Scientist: How does a small helical protein grip a surface where arginines sit among greasy and polar side chains? That is the problem on this hemerythrin-like domain-containing protein from Paraburkholderia.

Target: MSFTDTLRHDHEAIFKLLDECQKLGISSEEGKKKLVQARALVQAHLKREDTQLYPVMQRHEETRELGAMYSTEMRHITADVNGFFDAYANGGSGLDYARHLGRTISQLRQRMTREEIRLYPAFANYCE

Starting minibinder: MLREMAKKIIELMAKMIADFKAKVEEGKVDPDEFKNFLKEIKSLVDLLREIVPDMIKEEKKKQ

Predicted starting complex, target first:
């Protein structure tokens, strides 16, 4: 299994976990525990990209510019996602949570689709 | 590769539109879901626009 295949598997696991968070809500103890699990998985995934994906892309002429563009964009996405997890780490309004989580899932879906279609194939082609 | 990426993007847009249309017909879409759908479609359009310059460069090399 290639490195980028493992990143694609992370994406599937992340969305599965976030869908469970959405179904459970923030008021139940199971929902709160699921959110902790989702946060850990998302943050670990982003750290793998920051330490093992983008630095390698910067060392190869073929991927340097693409990696820089996607890395810069990811900083804003990471801030928004961490802001979501921080906002509900200790609970919160169920309606606010549902709406904010929906926006966060959508933002992650937008980004991760672009990673799978363009970023990861470029890494696989030139960096693996 | 670039043409394959473009085809993949178009196919995904078509699937997303079909799936969303079905949800609308079932009455299962609130305003926030419309906003999210629009952003997701726009993201795919933007991705297609990212690769068009590279496709033009590749076509010029093959002349």

Colleague: Structures and outcomes here are all computed, not measured. The binder's second helix runs along the target from Arg99 past Ser106 and Gln110 to Arg114 and Arg118, while its first helix covers target Ile117.

Scientist: What does histidine in place of the binder's Glu40 do?

Colleague: Computed binding goes down. Both side chains hydrogen-bond to target Ser106 and pack against Gln110, and histidine adds contact with Arg109. Losing a negative charge near arginines may outweigh that gain.

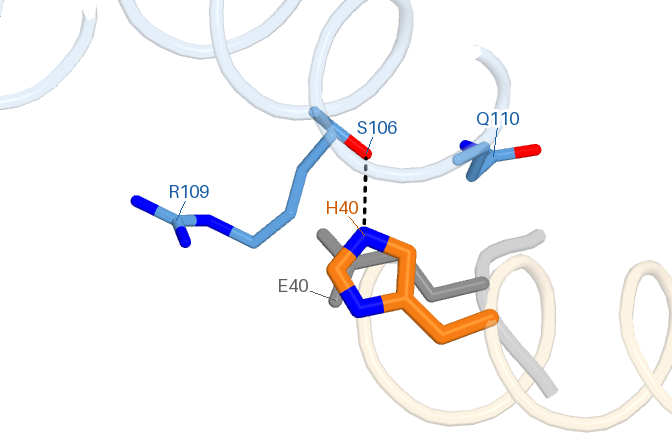
Histidine replacing Glu40 near target Ser106, Arg109 and Gln110, with the old side chain gray, the new orange and target residues blue. Here and below, any dashes link polar atoms that lie close in one sampled model; the text follows the consensus of the predictions, so the two can differ.

Scientist: And serine in place of Lys39, with arginine in place of Pro53?

Colleague: This mutant comes out ahead in the prediction and becomes the running best. Lysine only grazes target Gln110, whereas the short serine hydrogen-bonds to it. Position 53 has no lasting target contact either way, though removing proline could steady the second helix. Either edit might be responsible.

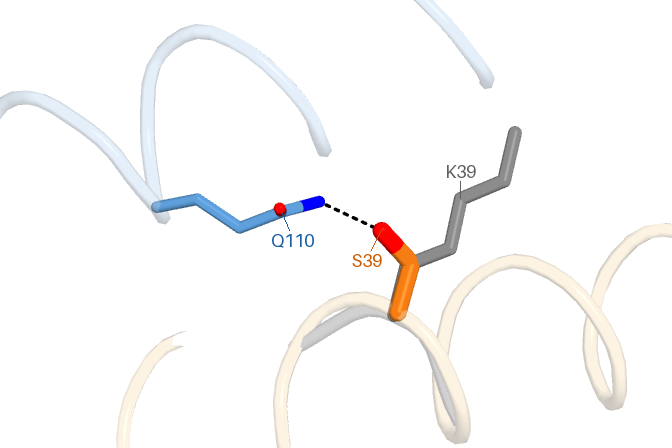
Serine replacing Lys39 beside target Gln110.

Scientist: What about aspartate in place of Glu50?

Colleague: Computed binding is about level, so glutamate stays. It forms salt bridges with target Arg114 and Arg118 but lies near the like-charged Glu73. The shorter aspartate just brushes Arg114, perhaps shedding attraction and repulsion together.

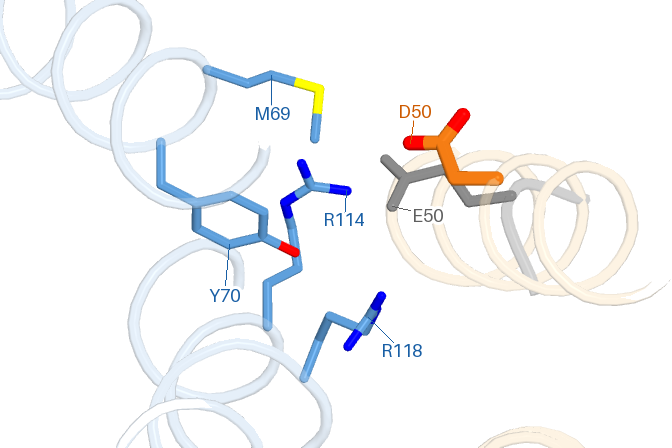
Aspartate replacing Glu50 near target Met69, Tyr70, Arg114 and Arg118.

Scientist: Histidine in place of Glu50?

Colleague: That is predicted to diminish binding sharply, leaving no reliable bound structure. Since aspartate is tolerated without the salt bridges, the trouble may be the ring's bulk or the missing negative charge.

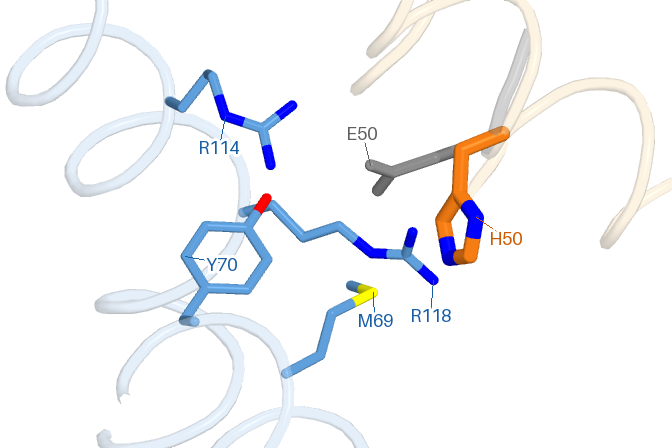
Histidine replacing Glu50, overlaid on the earlier pose near target Met69, Tyr70, Arg114 and Arg118.

Scientist: And phenylalanine in place of Glu50?

Colleague: It too is expected to be a much weaker binder, with its placement uncertain. Both rings fare badly where both acids serve, suggesting that this spot beside the target's arginines prefers a carboxylate.

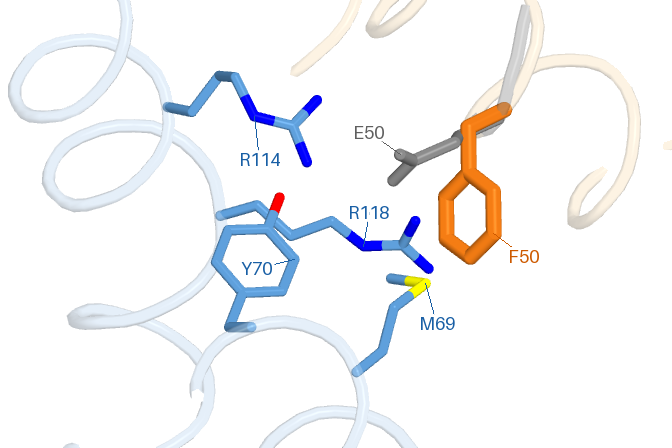
Phenylalanine replacing Glu50, overlaid on the earlier pose near target Met69, Tyr70, Arg114 and Arg118.

Scientist: Suppose we have glutamine in place of both Ser39 and Leu47?

Colleague: Computed binding goes down steeply, and no dependable pose emerges. Ser39 had its hydrogen bond to target Gln110, and Leu47 lay against target Ile117, Arg114 and Arg118. Arginine's long carbon stem can pack with leucine, so a polar amide may suit that patch poorly, but the edits cannot be separated.

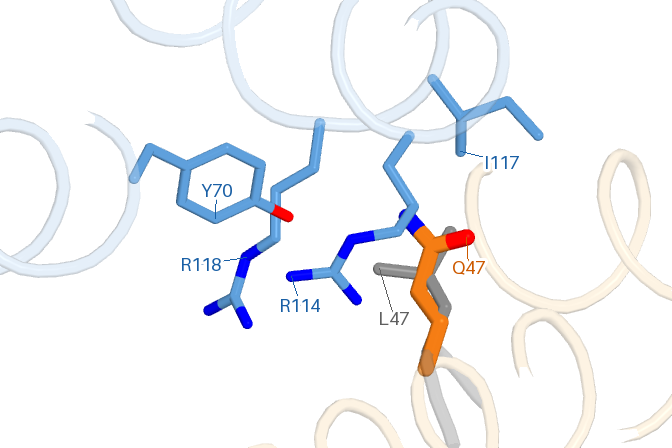
Glutamine replacing Leu47, overlaid on the earlier pose near target Tyr70, Arg114, Ile117 and Arg118.

Scientist: What happens with glycine in place of Met1?

Colleague: Predicted binding hardly moves, and methionine stays. At this stage it only skims target Asn125 from the binder's tip, so glycine, with no stable contact, gives up little.

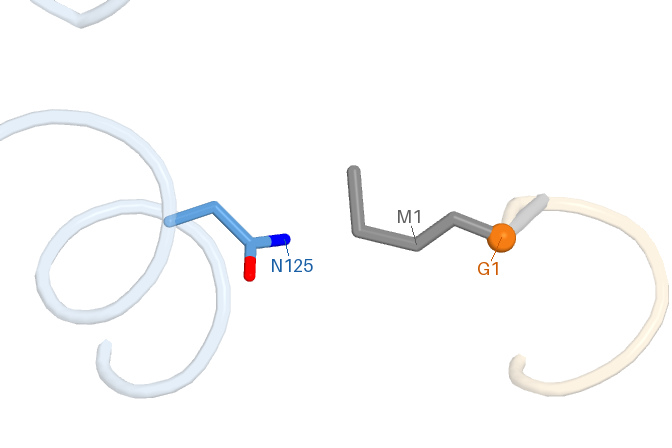
Glycine replacing Met1 near target Asn125.

Scientist: Tyrosine in place of Leu47, together with phenylalanine in place of Asp54?

Colleague: The mutant comes out far behind in the prediction, without a trustworthy binding arrangement. Tyrosine may crowd leucine's seat on target Arg114, Ile117 and Arg118, and phenylalanine cannot make aspartate's salt bridge to Arg118. Either or both could matter.

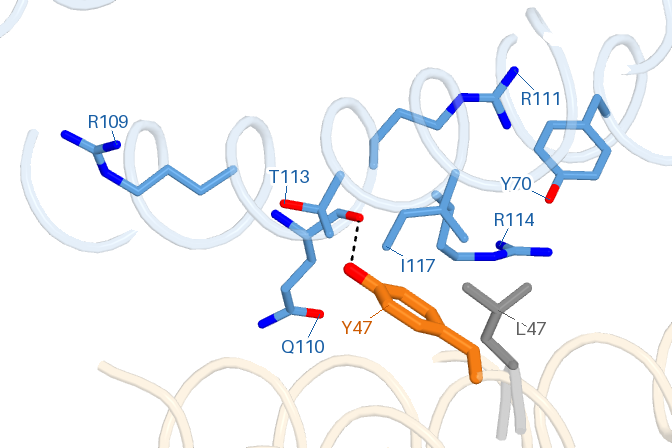
Tyrosine replacing Leu47 among target Tyr70, Arg109, Gln110, Arg111, Thr113, Arg114 and Ile117.

Scientist: How about valine in place of Lys8?

Colleague: It is predicted to diminish binding greatly, and the pose becomes uncertain. Lys8 has no persistent target contact, so contacts don't explain this. Valine's lower helix propensity could unsettle the first helix, but that is a guess.

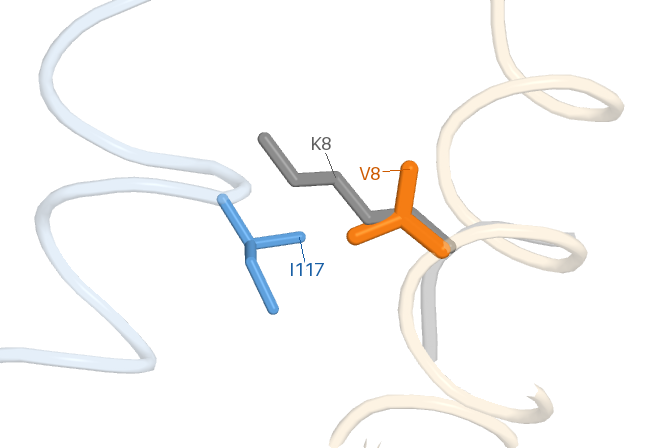
Valine replacing Lys8, shown with target Ile117.

Scientist: And proline in place of Ala14?

Colleague: That is predicted to boost binding, and it joins the running best. Neither residue, in the first helix, holds a target contact, and the binder's Ser39 even loses its hydrogen bond to target Gln110. Proline usually disrupts helices, and the contacts leave this gain unexplained.

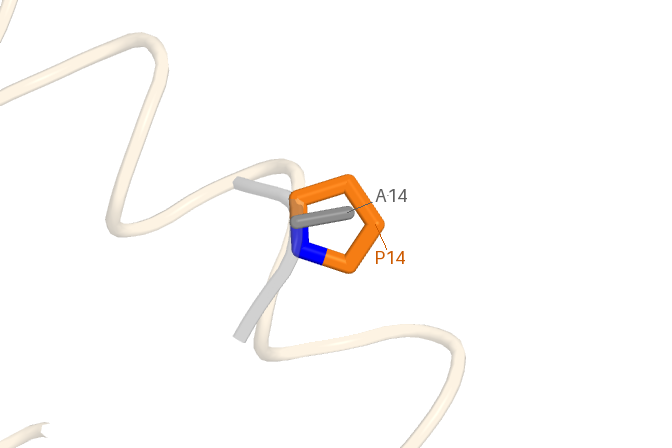
Proline replacing Ala14, with no target residue close enough to draw.

Scientist: What does valine in place of Ile9 do?

Colleague: Computed binding goes up, so valine is carried forward. Both residues rest on target Ile117, but now the binder's Met5 also reaches target Pro121, and Ser39 regains its hydrogen bond. Trimming one carbon may let the helices settle better while keeping the hydrophobic contact.

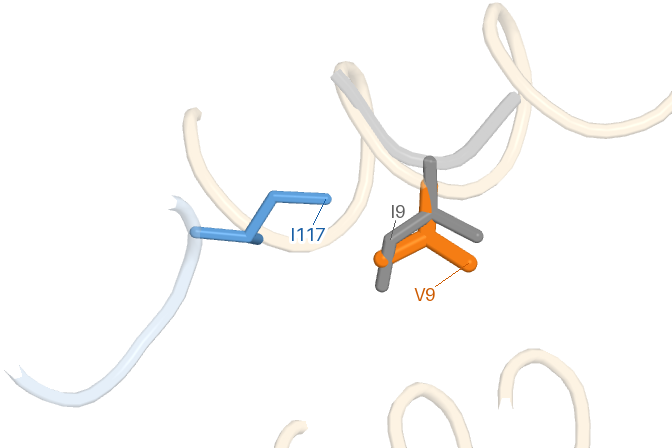
Valine replacing Ile9 against target Ile117.

Scientist: Tryptophan in place of Met5, with phenylalanine in place of Asp32?

Colleague: This mutant is expected to be a weaker binder. Tryptophan keeps methionine's contacts with target Ile117, Arg118 and Pro121 and adds Ala122, while phenylalanine trades a salt bridge with target Arg99 for packing. The binder's Ser39 loses its hydrogen bond, and its Glu50 sits near target Glu73 again. The added packing apparently doesn't repay the polar costs, though neither edit is isolated.

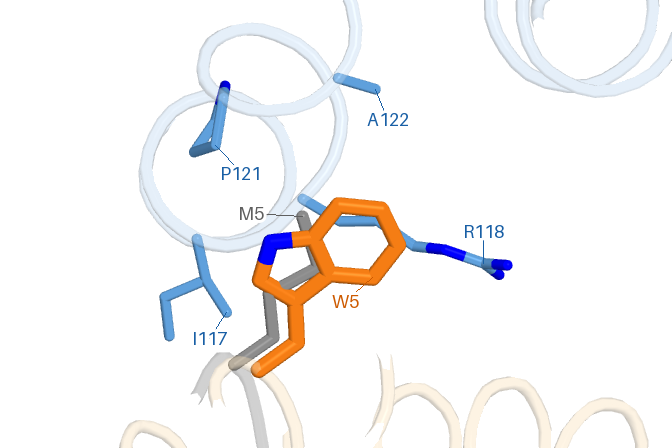
Tryptophan replacing Met5 against target Ile117, Arg118, Pro121 and Ala122.

Scientist: What about glutamine in place of Leu12 and lysine in place of Leu47?

Colleague: Computed binding goes down a long way, with no credible pose. Leu12 only brushed target Thr113 and Ile117, though it may support the binder's fold. Lysine brings positive charge to where Leu47 packed beside target Arg114 and Arg118. Every mutant replacing Leu47 fares badly, but each carries a second edit.

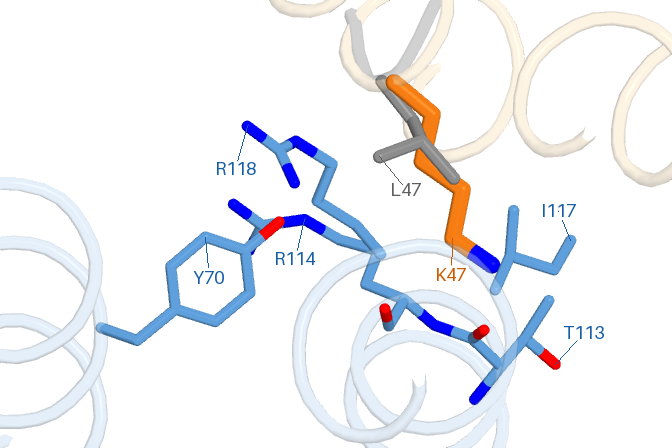
Lysine replacing Leu47, overlaid on the earlier pose near target Tyr70, Thr113, Arg114, Ile117 and Arg118.

Scientist: Glutamine in place of Asp32, plus arginine in place of Ser39?

Colleague: The pair comes out well behind in the prediction. Glutamine leans on target Arg103 instead of forming a salt bridge with Arg99. Arginine loses serine's hydrogen bond and only grazes target Arg103 and Gln110. Together they make the binder more positive opposite arginines, a plausible cause.

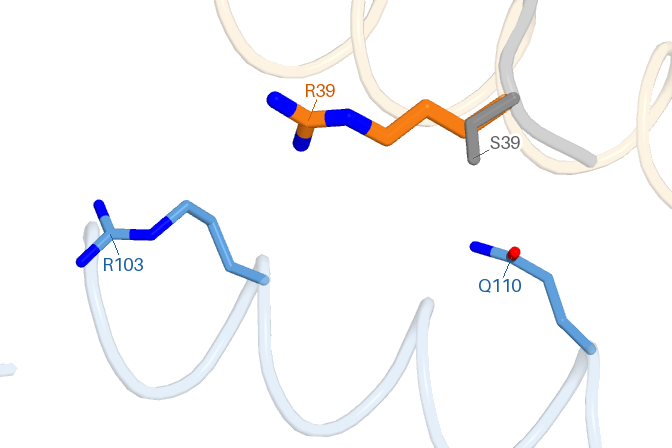
Arginine replacing Ser39 near target Arg103 and Gln110.

Scientist: And arginine in place of Met1?

Colleague: It is predicted to diminish binding. In the present running best, methionine packs against target Ala122, Asn125 and Tyr126. Arginine keeps only Asn125, albeit with a hydrogen bond. The lost packing probably matters now, whereas glycine replaced a methionine that was scarcely engaged.

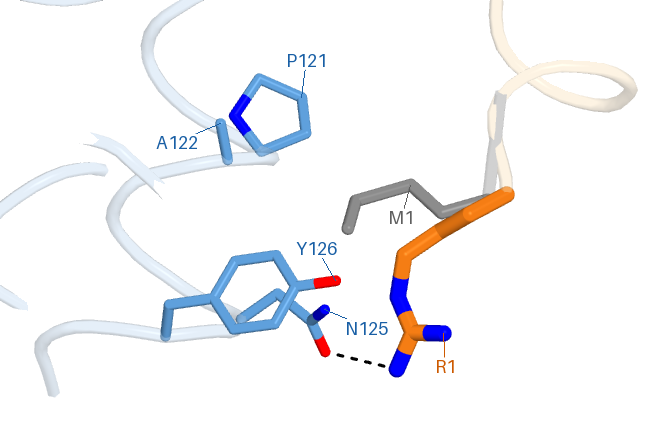
Arginine replacing Met1 near target Pro121, Ala122, Asn125 and Tyr126.

Scientist: What about arginine in place of both Ile51 and Asp54?

Colleague: That mutant is expected to be a far weaker binder, with no well-defined pose. Ile51 lightly touched target Ile117 and Arg118, and Asp54 formed a salt bridge with Arg118. Both new side chains would probably repel that arginine, though their shares are unknown.

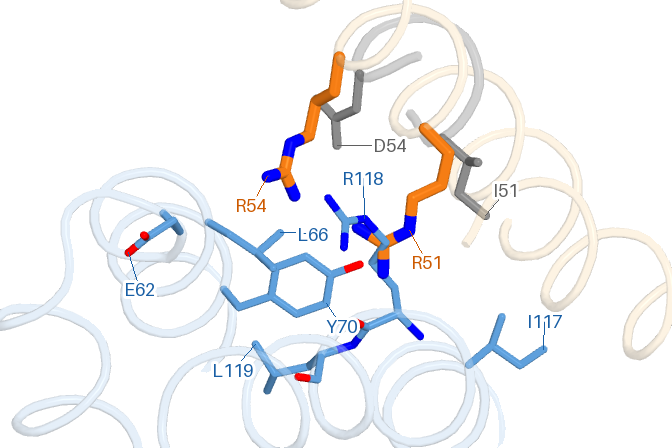
Arginines replacing Ile51 and Asp54, overlaid on the earlier pose near target Glu62, Leu66, Tyr70, Ile117, Arg118 and Leu119.

Scientist: Which design is best overall?

Colleague: The one carrying Val9, Pro14, Ser39 and Arg53. It comes out far ahead of the start in the prediction, with a confidently modelled interface.

Its sequence: MLREMAKKVIELMPKMIADFKAKVEEGKVDPDEFKNFLSEIKSLVDLLREIVRDMIKEEKKKQ

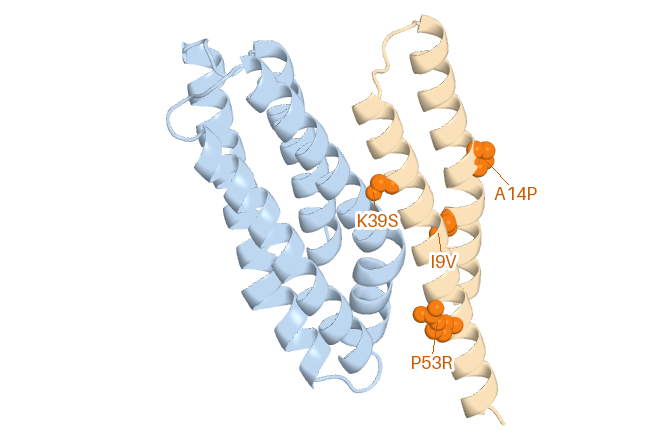
The final complex, with the target pale blue, the binder pale orange and side chains that differ from the start as orange spheres.

Scientist: So what does this target want from a binder?

Colleague: The predictions favor modest hydrophobic side chains around target Ile117, namely Met5, Val9 and Leu47, with Met1 packing by target Tyr126. They favor acids facing the target's arginines: Asp32 at Arg99, Glu50 at Arg114 and Asp54 at Arg118. Between them, the binder's polar Asn36, Ser39, Glu40 and Ser43 meet target Ser106 and Gln110, while its Lys57 pairs with target Glu65. Much of this rests on paired edits or modelled contacts alone. The predictions argue against rings at binder position 50, histidine at 40, valine at 8, arginine at 1 and, less certainly, replacing Leu47 or adding positive charge opposite the arginines.